# Shaping a minibinder for a plant NAC domain

The site on the NAC domain of Arabidopsis thaliana NAC domain-containing protein 78 posed a mixed chemical problem. Aromatic rings lay among charged side chains, spread over a short strand, a helix and loops. A binder had to cover greasy surface without stranding the neighbouring polar groups away from water or a partner.

Target sequence: LAPGFRFHPTDEELVRYYLKRKVCNKPFKFDAISVTDIYKSEPWDLPDKSKLKSRDLEWYFFSMLDKKYSNGSKTNRATEKGYWKTTGKDREIRNGSRVVGMKKTLVYHKGRAPRGERTNWVMHEYRLSDEDLKKAGVPQEAYVLCRIFQK

Starting 63-residue minibinder: MIYFDITGKGIKSSIIILEAEIKKVIREIKEGKNVEEKIKELKRYLKYYKFLKEAQEDQEEFQ

Predicted complex (target, then binder):
Amino acid sequence: LAPGFRFHPTDEELVRYYLKRKVCNKPFKFDAISVTDIYKSEPWDLPDKSKLKSRDLEWYFFSMLDKKYSNGSKTNRATEKGYWKTTGKDREIRNGSRVVGMKKTLVYHKGRAPRGERTNWVMHEYRLSDEDLKKAGVPQEAYVLCRIFQK
Amino acid sequence: MIYFDITGKGIKSSIIILEAEIKKVIREIKEGKNVEEKIKELKRYLKYYKFLKEAQEDQEEFQ
């Protein structure tokens, strides 16, 4: 990203355009979102892995999730030194009346669950709706999009 | 410093702002002071403009 540009997509744009395009295997003219296994890195190591060197201190990644994390069947997502813990309910992302995706919020904790120390690292994890995955002809939850920042 | 959004509703506003900046630099070049510096600035803005227009078209085509 050249100096003087900002990357500030809305939740809807992240799902309807960026995530959907990635899941459909279509190339991007502007490639700001890195691909990584988000849960194999500690949050403080992720900024250096981002293609987007933004002043906004937010970093974006596509991640392929293991099937064991799909459908929200697990509440904690472990890394080597800690874990991401879900907070609050998943929120629907809509285009008009149609649900296009879901947004999950997680907070990183150092140490082993459930007694880890809460940090200020936050993740928004975005996934396509089941309807849009079916229309695209791809396996459910092949990719998720993660927005990571410190509060 | 002027920042240009490449996403969402901000891209349209960024294009309008950049068009105005380009017109301003062209006027300054015609007025003849600091022309070499202003030509470099114009070239940079034209590259930004091409990028923003391509990003806008890409997002519109996906819809």
């Amino acid at each position: 990203l050249a100096p003087g540009f900002r990357f500030h997509p809305t939740d809807e744009e992240l799902v309807r355009y960026y995530l959907k395009r990635k899941v459909c295997n279509k190339p991007f003219k502007f490639d700001a979102i890195s691909v990584t296994d988000i849960y194999k890195s500690e949050p403080w190591d992720l900024p250096d892995k981002s293609k987007l060197k933004s002043r906004d201190l937010e970093w974006y990644f596509f991640s392929m999730l293991d099937k064991k994390y799909s459908n929200g069947s697990k509440t904690n997502r472990a890394t080597e030194k800690g874990y991401w813990k879900t907070t609050g309910k998943d929120r629907e992302i809509r285009n008009g009346s149609r649900v296009v995706g879901m947004k999950k919020t997680l907070v990183y904790h150092k140490g082993r669950a459930p007694r880890g120390e809460r940090t200020n690292w936050v993740m928004h994890e975005y996934r396509l709706s089941d309807e849009d995955l079916k229309k695209a002809g791809v396996p459910q939850e092949a990719y998720v999009l993660c927005r990571i920042f410190q509060k | 410093m002027i920042y240009f959004d490449i996403t969402g509703k901000g891209i349209k506003s960024s294009i309008i702002i950049l068009e105005a900046e380009i017109k301003k630099v062209i006027r300054e070049i015609k007025e003849g002071k600091n022309v070499e510096e202003k030509i470099k600035e114009l070239k940079r803005y034209l590259k930004y403009y091409k990028f923003l227009k391509e990003a806008q078209e890409d997002q519109e085509e996906f819809q």

Every structure and every effect on binding was computed, not measured. Target residues are labelled as such below, and all others belong to the binder.

## The binder's strand, loops and second helix

The starting design, the initial baseline, could not be placed reliably on the target. A variant with three loop substitutions, Ile6 to Pro, Gly10 to Asn and Phe62 to Tyr, was predicted to bind just as poorly. It also lacked a defined binding mode and was set aside.

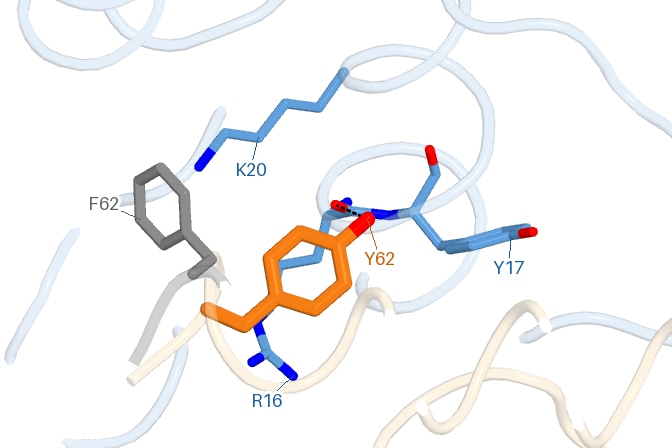
Phe62 to Tyr near target Arg16, Tyr17 and Lys20, with the old binder overlaid on the new pose, the old side chain gray, the new one orange and target residues blue. Only one of the repeated predictions is pictured each time, with dashes for its possible hydrogen bonds; a bond that most other predictions lack is treated as absent in the text.

Phe4 to Ile in the strand, Thr7 to Ala in the following loop, and Phe51 to Met and Glu54 to Gln in the second helix left predicted binding equally poor. No dependable interface emerged, and the starting design remained the baseline.

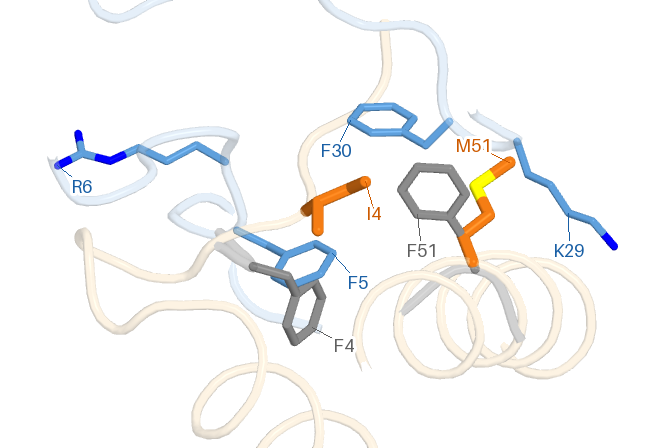
Phe4 to Ile and Phe51 to Met near target Phe5, Arg6, Lys29 and Phe30, with the old binder overlaid.

The loop substitutions Gly8 to Pro, Asn34 to Asp and Glu61 to Asp, with Glu54 to Phe in the second helix, were expected to enhance affinity. A defined complex appeared, with Pro8 against target Glu13, Tyr17 and Tyr18, and Phe54 against target Lys29. Neither aspartate made a lasting contact. Proline may have stiffened the loop while presenting a nonpolar ring to the tyrosines, and phenylalanine could cover the lysine's hydrocarbon stem. No single contribution was isolated, and all four entered the baseline.

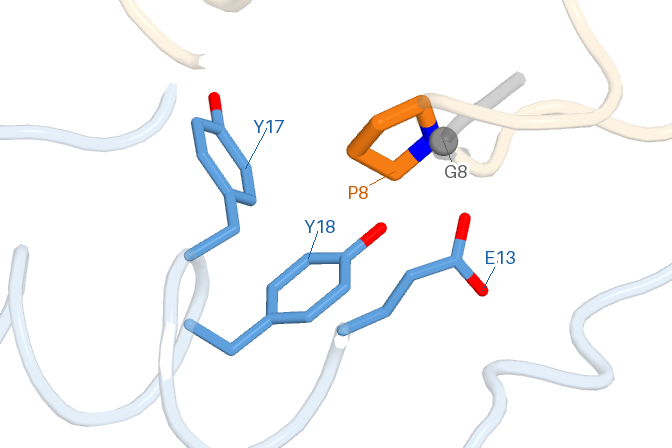
Gly8 to Pro beside target Glu13, Tyr17 and Tyr18, with the old binder overlaid.

Combining Gly10 to Asn, Gln59 to Asp and Phe62 to Tyr was expected to reduce affinity. In the baseline, Gly10 had only grazed target Glu13, while Gln59, late in the second helix, met target Tyr17 and Phe62 covered target Arg16 and Tyr17. The variant lost its defined placement. A carboxylate against the tyrosine ring may have been costly, but the other substitutions could not be excluded.

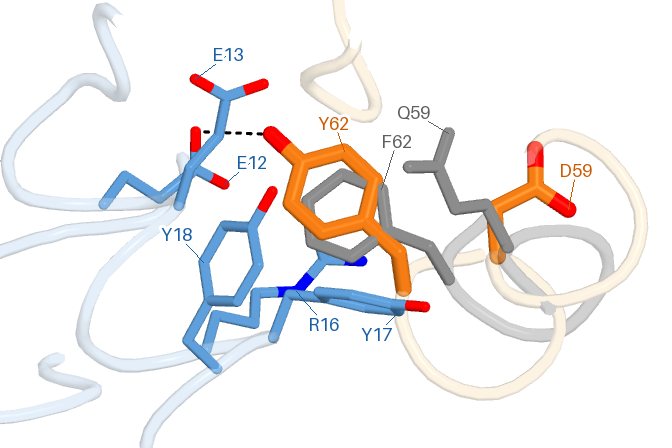
Phe62 to Tyr and Gln59 to Asp near target Glu13, Arg16 and Tyr17.

A variant with Phe4 to Leu, Ile6 to Pro and Gln59 to Ala was predicted to bind better and became the baseline. Leu4 kept the backbone hydrogen bonds to target Gly4 and Arg6 and the contact with target Phe5, and also reached target Pro3. Position 6 stayed on target Phe30 while trading target Phe7 for Phe5, and Ala59 still met target Tyr17. Nearby, Lys9 gave up a salt bridge to target Glu12 and gained a hydrogen bond to the backbone of target His8. The smaller side chains perhaps let the strand and loop settle more comfortably.

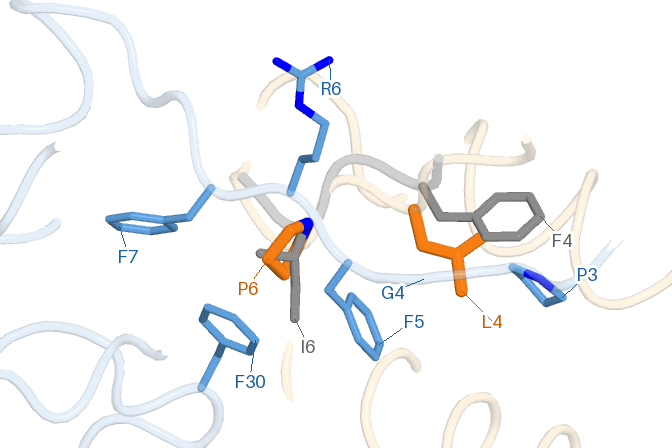
Phe4 to Leu and Ile6 to Pro beside target Pro3 through Phe7 and Phe30.

## Around the target's strand and aromatic residues

Pro6 to Ile, Thr7 to Tyr and Pro8 to His in the loop, plus Asp58 to Glu in the second helix, were expected to reduce affinity sharply. The three loop residues had covered target Phe5, Phe7, Tyr17, Tyr18 and Phe30, while Asp58 had hydrogen-bonded to target Arg21 and Lys29. No reliable complex remained. Removing both prolines while adding bulk may have disrupted the loop's shape.

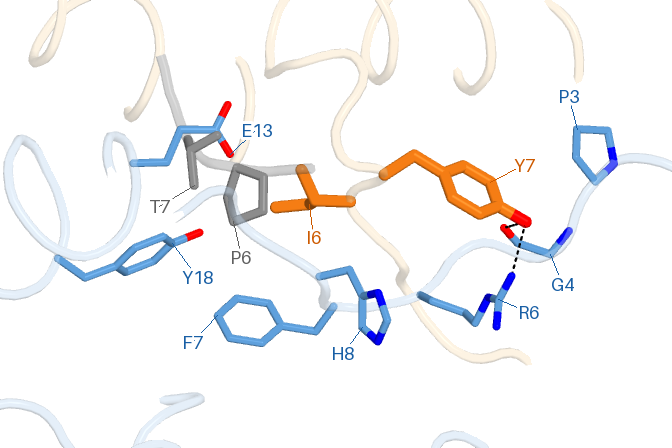
Thr7 to Tyr and Pro6 to Ile near target Arg6, Phe7, Glu13 and Tyr18, with the old binder overlaid.

With Leu4 to Phe, Lys9 to Arg and Tyr48 to Met, the design was predicted to bind far worse. Leu4 and the helical Tyr48 had both rested on target Phe5, and Lys9 in the loop had formed a salt bridge with target Glu13. The binding mode became uncertain. Phe4 had allowed a defined complex earlier, so suspicion fell on the other substitutions or the combination.

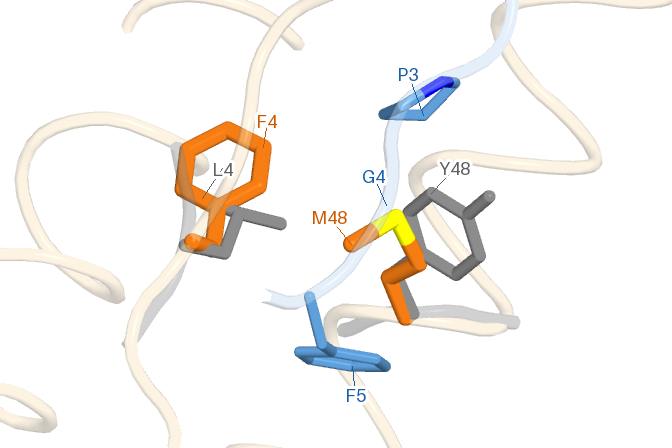
Leu4 to Phe and Tyr48 to Met beside target Pro3, Gly4 and Phe5.

Leu4 to His, Lys9 to Asn, Phe51 to Tyr and Leu52 to Tyr were expected to reduce affinity greatly, and left no trustworthy placement. Leu4, Phe51 and Leu52 had formed a nonpolar surround for target Phe5, and each replacement brought a polar group to it. Asparagine also removed the charge that had paired with target Glu13. Either effect could have contributed.

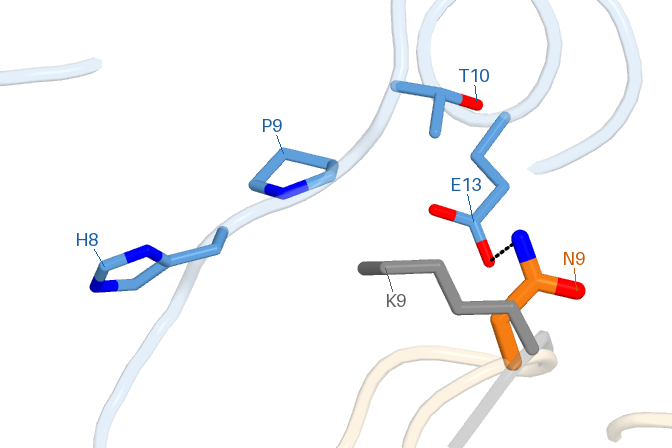
Lys9 to Asn near target His8, Pro9, Thr10 and Glu13.

A variant carrying Met1 to Trp, Ile2 to Leu, Leu4 to Gln and Leu52 to Trp was predicted to bind much worse. The terminal Met1 had hardly touched the target, but Ile2 had lain against target Leu1 and Pro3 and paired its backbone with target Gly4. A polar glutamine and a bulky tryptophan beside target Phe5 might explain why the complex was no longer well defined.

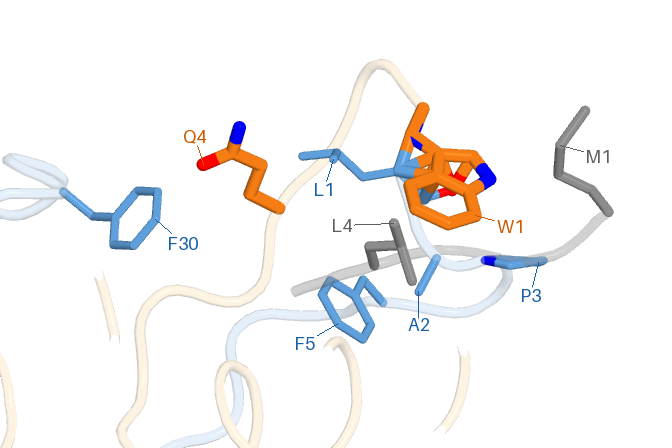
Leu4 to Gln and Met1 to Trp near target Leu1, Pro3 and Phe5, with the old binder overlaid.

Four substitutions in the second helix, Tyr48 to Trp, Leu52 to Gly, Phe54 to Tyr and Ala59 to Tyr, were expected to reduce affinity. Position 48 shifted from target Phe5 to target Pro3 and Gly4, and Gly52 scarcely reached the ring that leucine had covered. Both Ile2 and Leu4 lost their backbone hydrogen bonds to target Gly4. These losses apparently outweighed the new contact of Tyr54 with target Phe30 and a hydrogen bond from the Tyr59 backbone to target Tyr17.

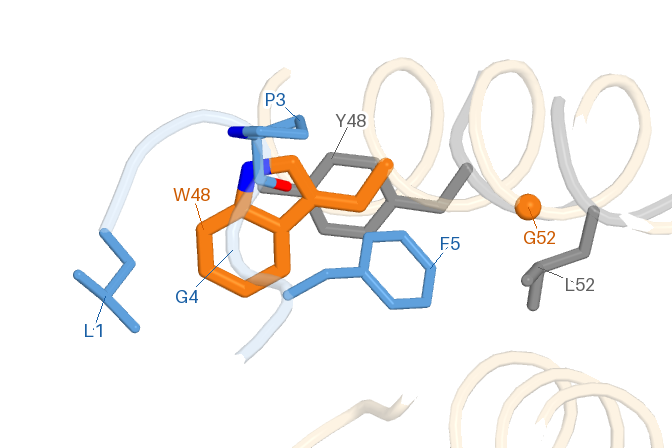
Tyr48 to Trp and Leu52 to Gly beside target Pro3, Gly4 and Phe5.

## The binder's ends and the target's strand and helix

Met1 to Phe, Tyr48 to Phe and Phe62 to Glu gave a variant predicted to bind far worse, with no dependable binding mode. Position 48, on target Phe5, lost only a hydroxyl. The more drastic change was at Phe62, which had covered target Glu13, Arg16 and Tyr17. Glutamate removed that ring and may have been repelled by target Glu13.

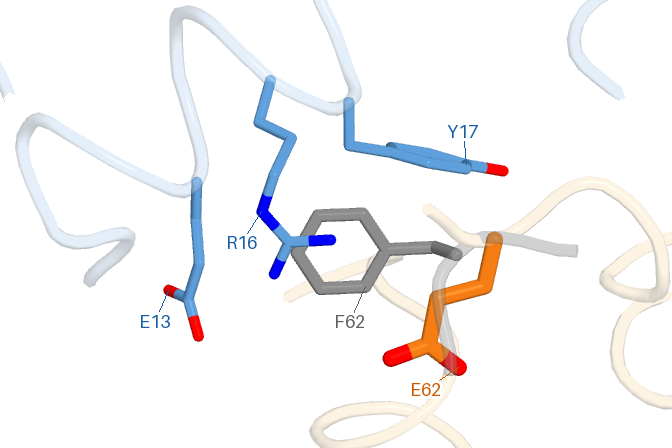
Phe62 to Glu beside target Glu13, Arg16 and Tyr17.

Affinity was expected to fall with Tyr3 to Asn, Pro6 to Ser, Lys9 to His and Phe54 to Tyr. Asn3 in the strand still met target Arg6, and Tyr54 still met target Lys29. However, Ser6 no longer reached target Phe5, and His9 hydrogen-bonded to target Glu13 without lysine's salt bridge or its bond to target His8. Ile2 also lost its pairing with target Gly4, so several losses may have added up.

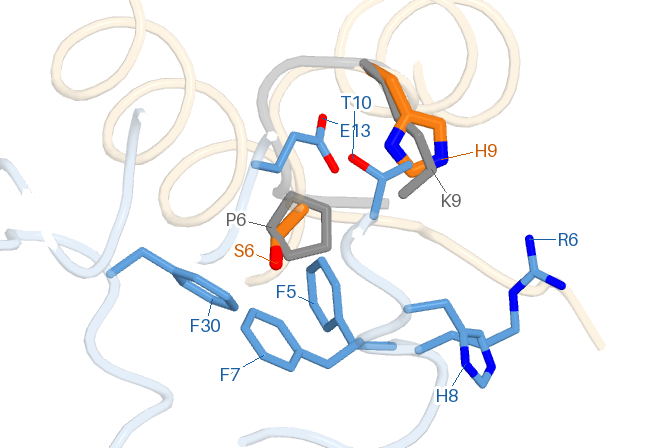
Lys9 to His and Pro6 to Ser near target Phe5, His8, Glu13 and Phe30.

The variant with Tyr3 to Trp, Leu4 to Phe, Pro6 to Ile and Tyr48 to Phe was predicted to bind worse. Position 3 moved from target Arg6 to target Gly4 and Phe5, and Phe48 stayed on target Phe5. Ile6 added contact with target Phe7 and a backbone bond to target Arg6. Yet the hydrogen bonds from Ile2 to target Gly4 and from Lys9 to target His8 disappeared, suggesting that extra hydrophobic bulk came at the expense of alignment.

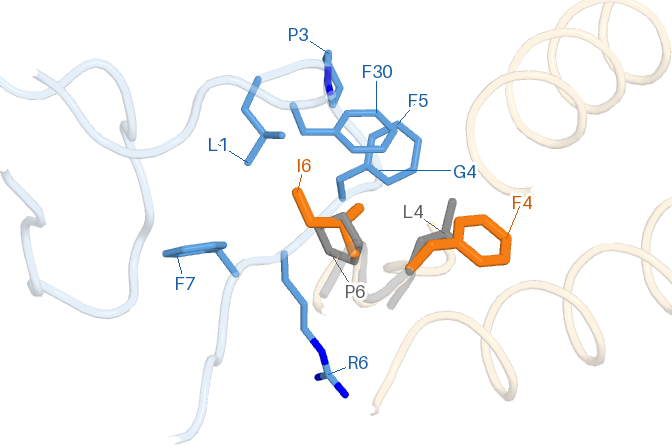
Pro6 to Ile and Leu4 to Phe near target Gly4, Phe5, Arg6, Phe7 and Phe30.

Met1 to Leu, Tyr3 to Trp, Leu18 to Tyr and Asp58 to Tyr were expected to reduce affinity severely. Met1 and Leu18, the latter in the first helix, had been marginal contacts, and Trp3 had just proved compatible with a defined complex. The loss of a reliable placement therefore pointed tentatively to Tyr58, a large ring where a short acid had fitted between target Arg21 and Lys29.

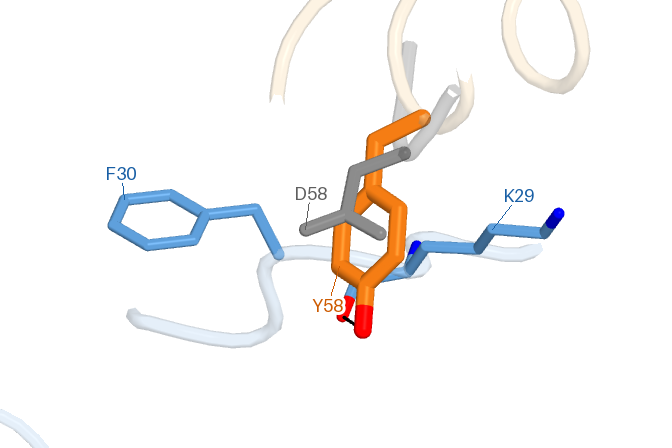
Asp58 to Tyr near target Lys29 and Phe30, with the old binder overlaid.

Predicted binding was far worse after Tyr3 to Gln, Asp5 to Gln, Thr7 to Trp and Tyr48 to Val, and the interface could not be resolved. Tyr3 had rested on target Arg6, which Asp5 in the loop only brushed. Tryptophan may have overfilled the space Thr7 occupied by target Phe7, Pro9 and Tyr18, while Val48 may have been too short to cover target Phe5.

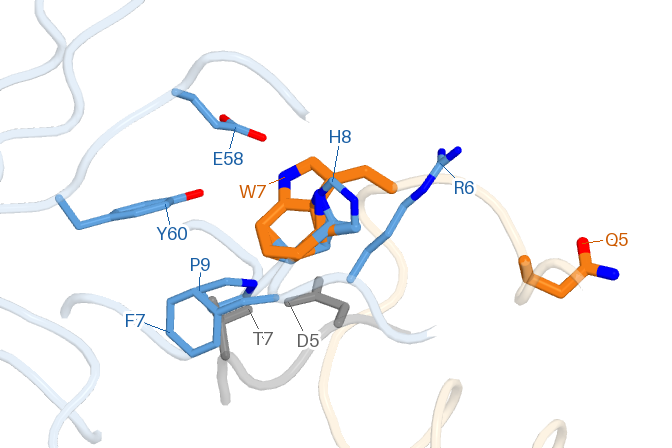
Thr7 to Trp and Asp5 to Gln near target Arg6, Phe7, His8 and Pro9, with the old binder overlaid.

## The charged borders of the aromatic patches

Together, Lys9 to His, Phe54 to Trp and Phe62 to Gln were expected to reduce affinity steeply. They replaced the charged partner of target Glu13 with a mostly neutral residue, enlarged the ring on target Lys29, and removed the ring over target Arg16 and Tyr17. No convincing complex resulted. His9 had permitted one before, so the other substitutions probably contributed.

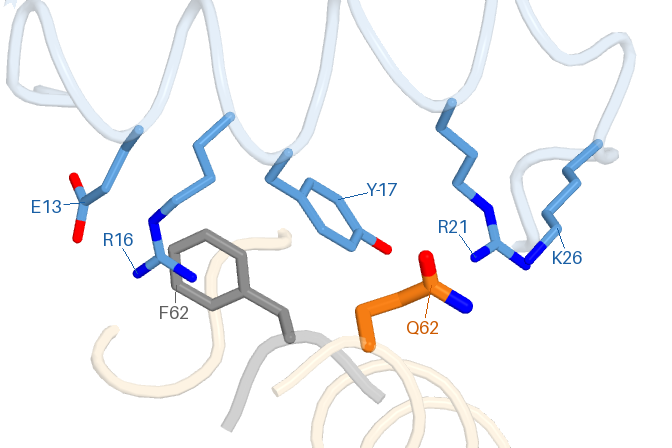
Phe62 to Gln near target Glu13, Arg16 and Tyr17.

A variant with Ile11 to Val in the first helix and Phe51 to Lys in the second was predicted to bind far better, and both substitutions entered the baseline. Position 11 made no persistent target contact before or after. Lys51 lay against target Phe5 and Phe30 as phenylalanine had, plausibly using its hydrocarbon stem while its charge stayed solvated. Tyr45 gained a hydrogen bond to the backbone of target Leu1, and Tyr48 spread onto target Pro3 and Gly4, although a few packing contacts elsewhere were lost. The helix may have seated better, but the contacts did not fully explain the size of the gain or assign it to either substitution.

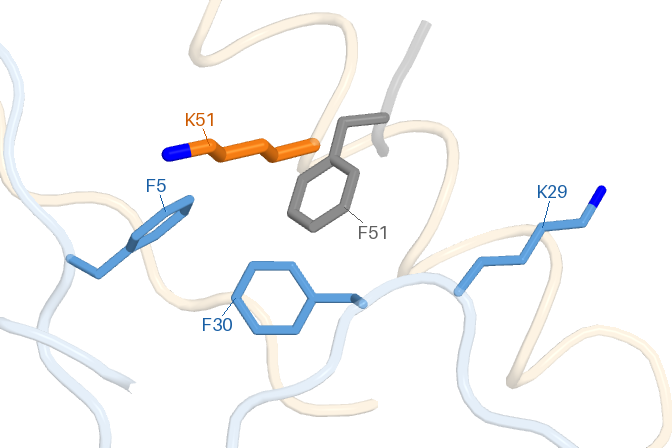
Phe51 to Lys beside target Phe5, Lys29 and Phe30.

Against this baseline, Pro6 to Met, Lys9 to Arg and Phe54 to Asp were expected to reduce affinity greatly. Met6 lost proline's contact with target Phe7. Arg9 kept the salt bridge to target Glu13 but brought its positive charge close to target Arg6, and Ile2 lost its hold on target Leu1 and Ala2. Asp54 still met target Lys29 and Phe30 and added a salt bridge to the lysine, which evidently did not compensate.

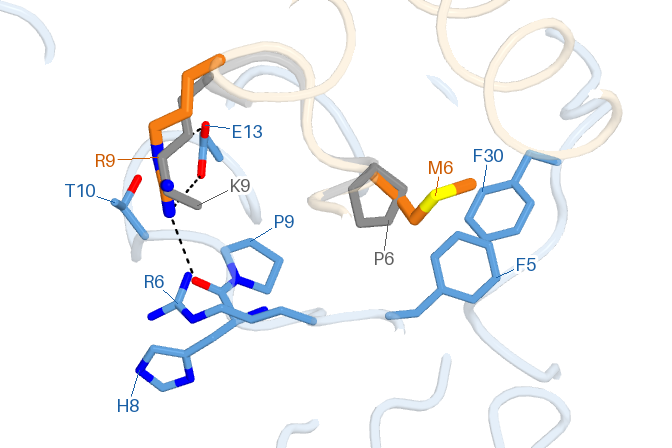
Lys9 to Arg and Pro6 to Met near target Phe5, Arg6, Glu13 and Phe30.

With Thr7 to Gly, Ala20 to Arg and Phe62 to Tyr, the design was predicted to bind worse. Tyr62 kept its packing and added a hydrogen bond to target Arg16, while position 20 in the first helix stayed off the interface. Gly7 gave up threonine's contacts with target Phe7 and Pro9 and its hydrogen bond to target Glu13. Lys9 also lost its bonds to target His8 and Glu13, consistent with a loosened loop.

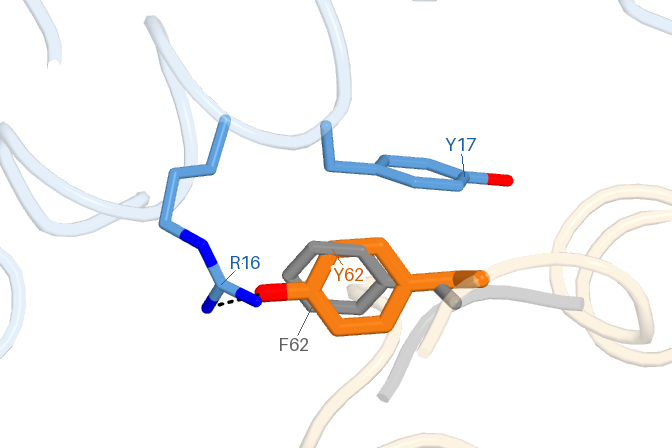
Phe62 to Tyr beside target Arg16 and Tyr17.

## The whole interface

The best design carried Phe4 to Leu, Ile6 to Pro, Gly8 to Pro, Ile11 to Val, Asn34 to Asp, Phe51 to Lys, Glu54 to Phe, Gln59 to Ala and Glu61 to Asp. It was predicted to bind far better than the start, through a confidently modelled interface.

Final sequence: MIYLDPTPKGVKSSIIILEAEIKKVIREIKEGKDVEEKIKELKRYLKYYKKLKFAQEDAEDFQ

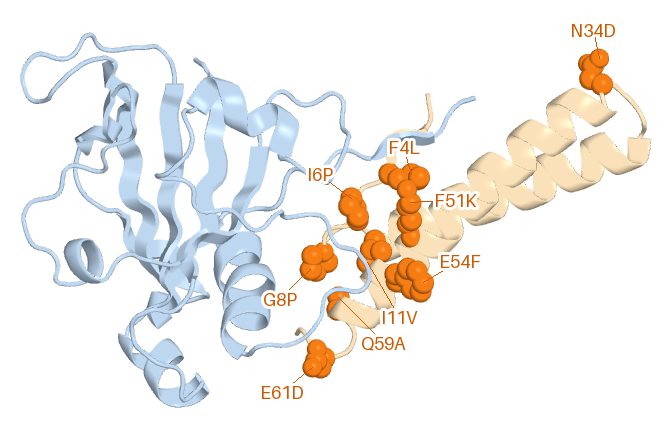
The final complex, with the target pale blue, the binder pale orange and side chains that differ from the start as orange spheres.

The predictions favored a binder strand that paired with the backbone of target Ala2, Gly4 and Arg6, here through the aliphatic residues Ile2 and Leu4. They favored a compact loop after it, with Pro6 and Pro8 against the target's aromatic rings and with Thr7 and Lys9 bonded to target Glu13.

In the second helix, the favored arrangement covered target Phe5 and Phe30 with the rings of Tyr48 and Phe54, the nonpolar Leu52 and Ala55, and the long side chain of Lys51. The acidic Glu57, Asp58 and Asp61 met the basic border of target Arg21, Lys26 and Lys29, while a small Ala59 and an aromatic Phe62 lay on target Tyr17.

Because substitutions came in groups, the warnings remained inferences. The predictions disfavored variants with polar residues at position 4, replacements for the loop prolines or Lys9, glycine or large rings at 7 and 52, larger residues at 58, or no ring at 62. An added hydrogen bond or salt bridge did not rescue variants that disturbed the strand pairing or the loop's hold on target Glu13.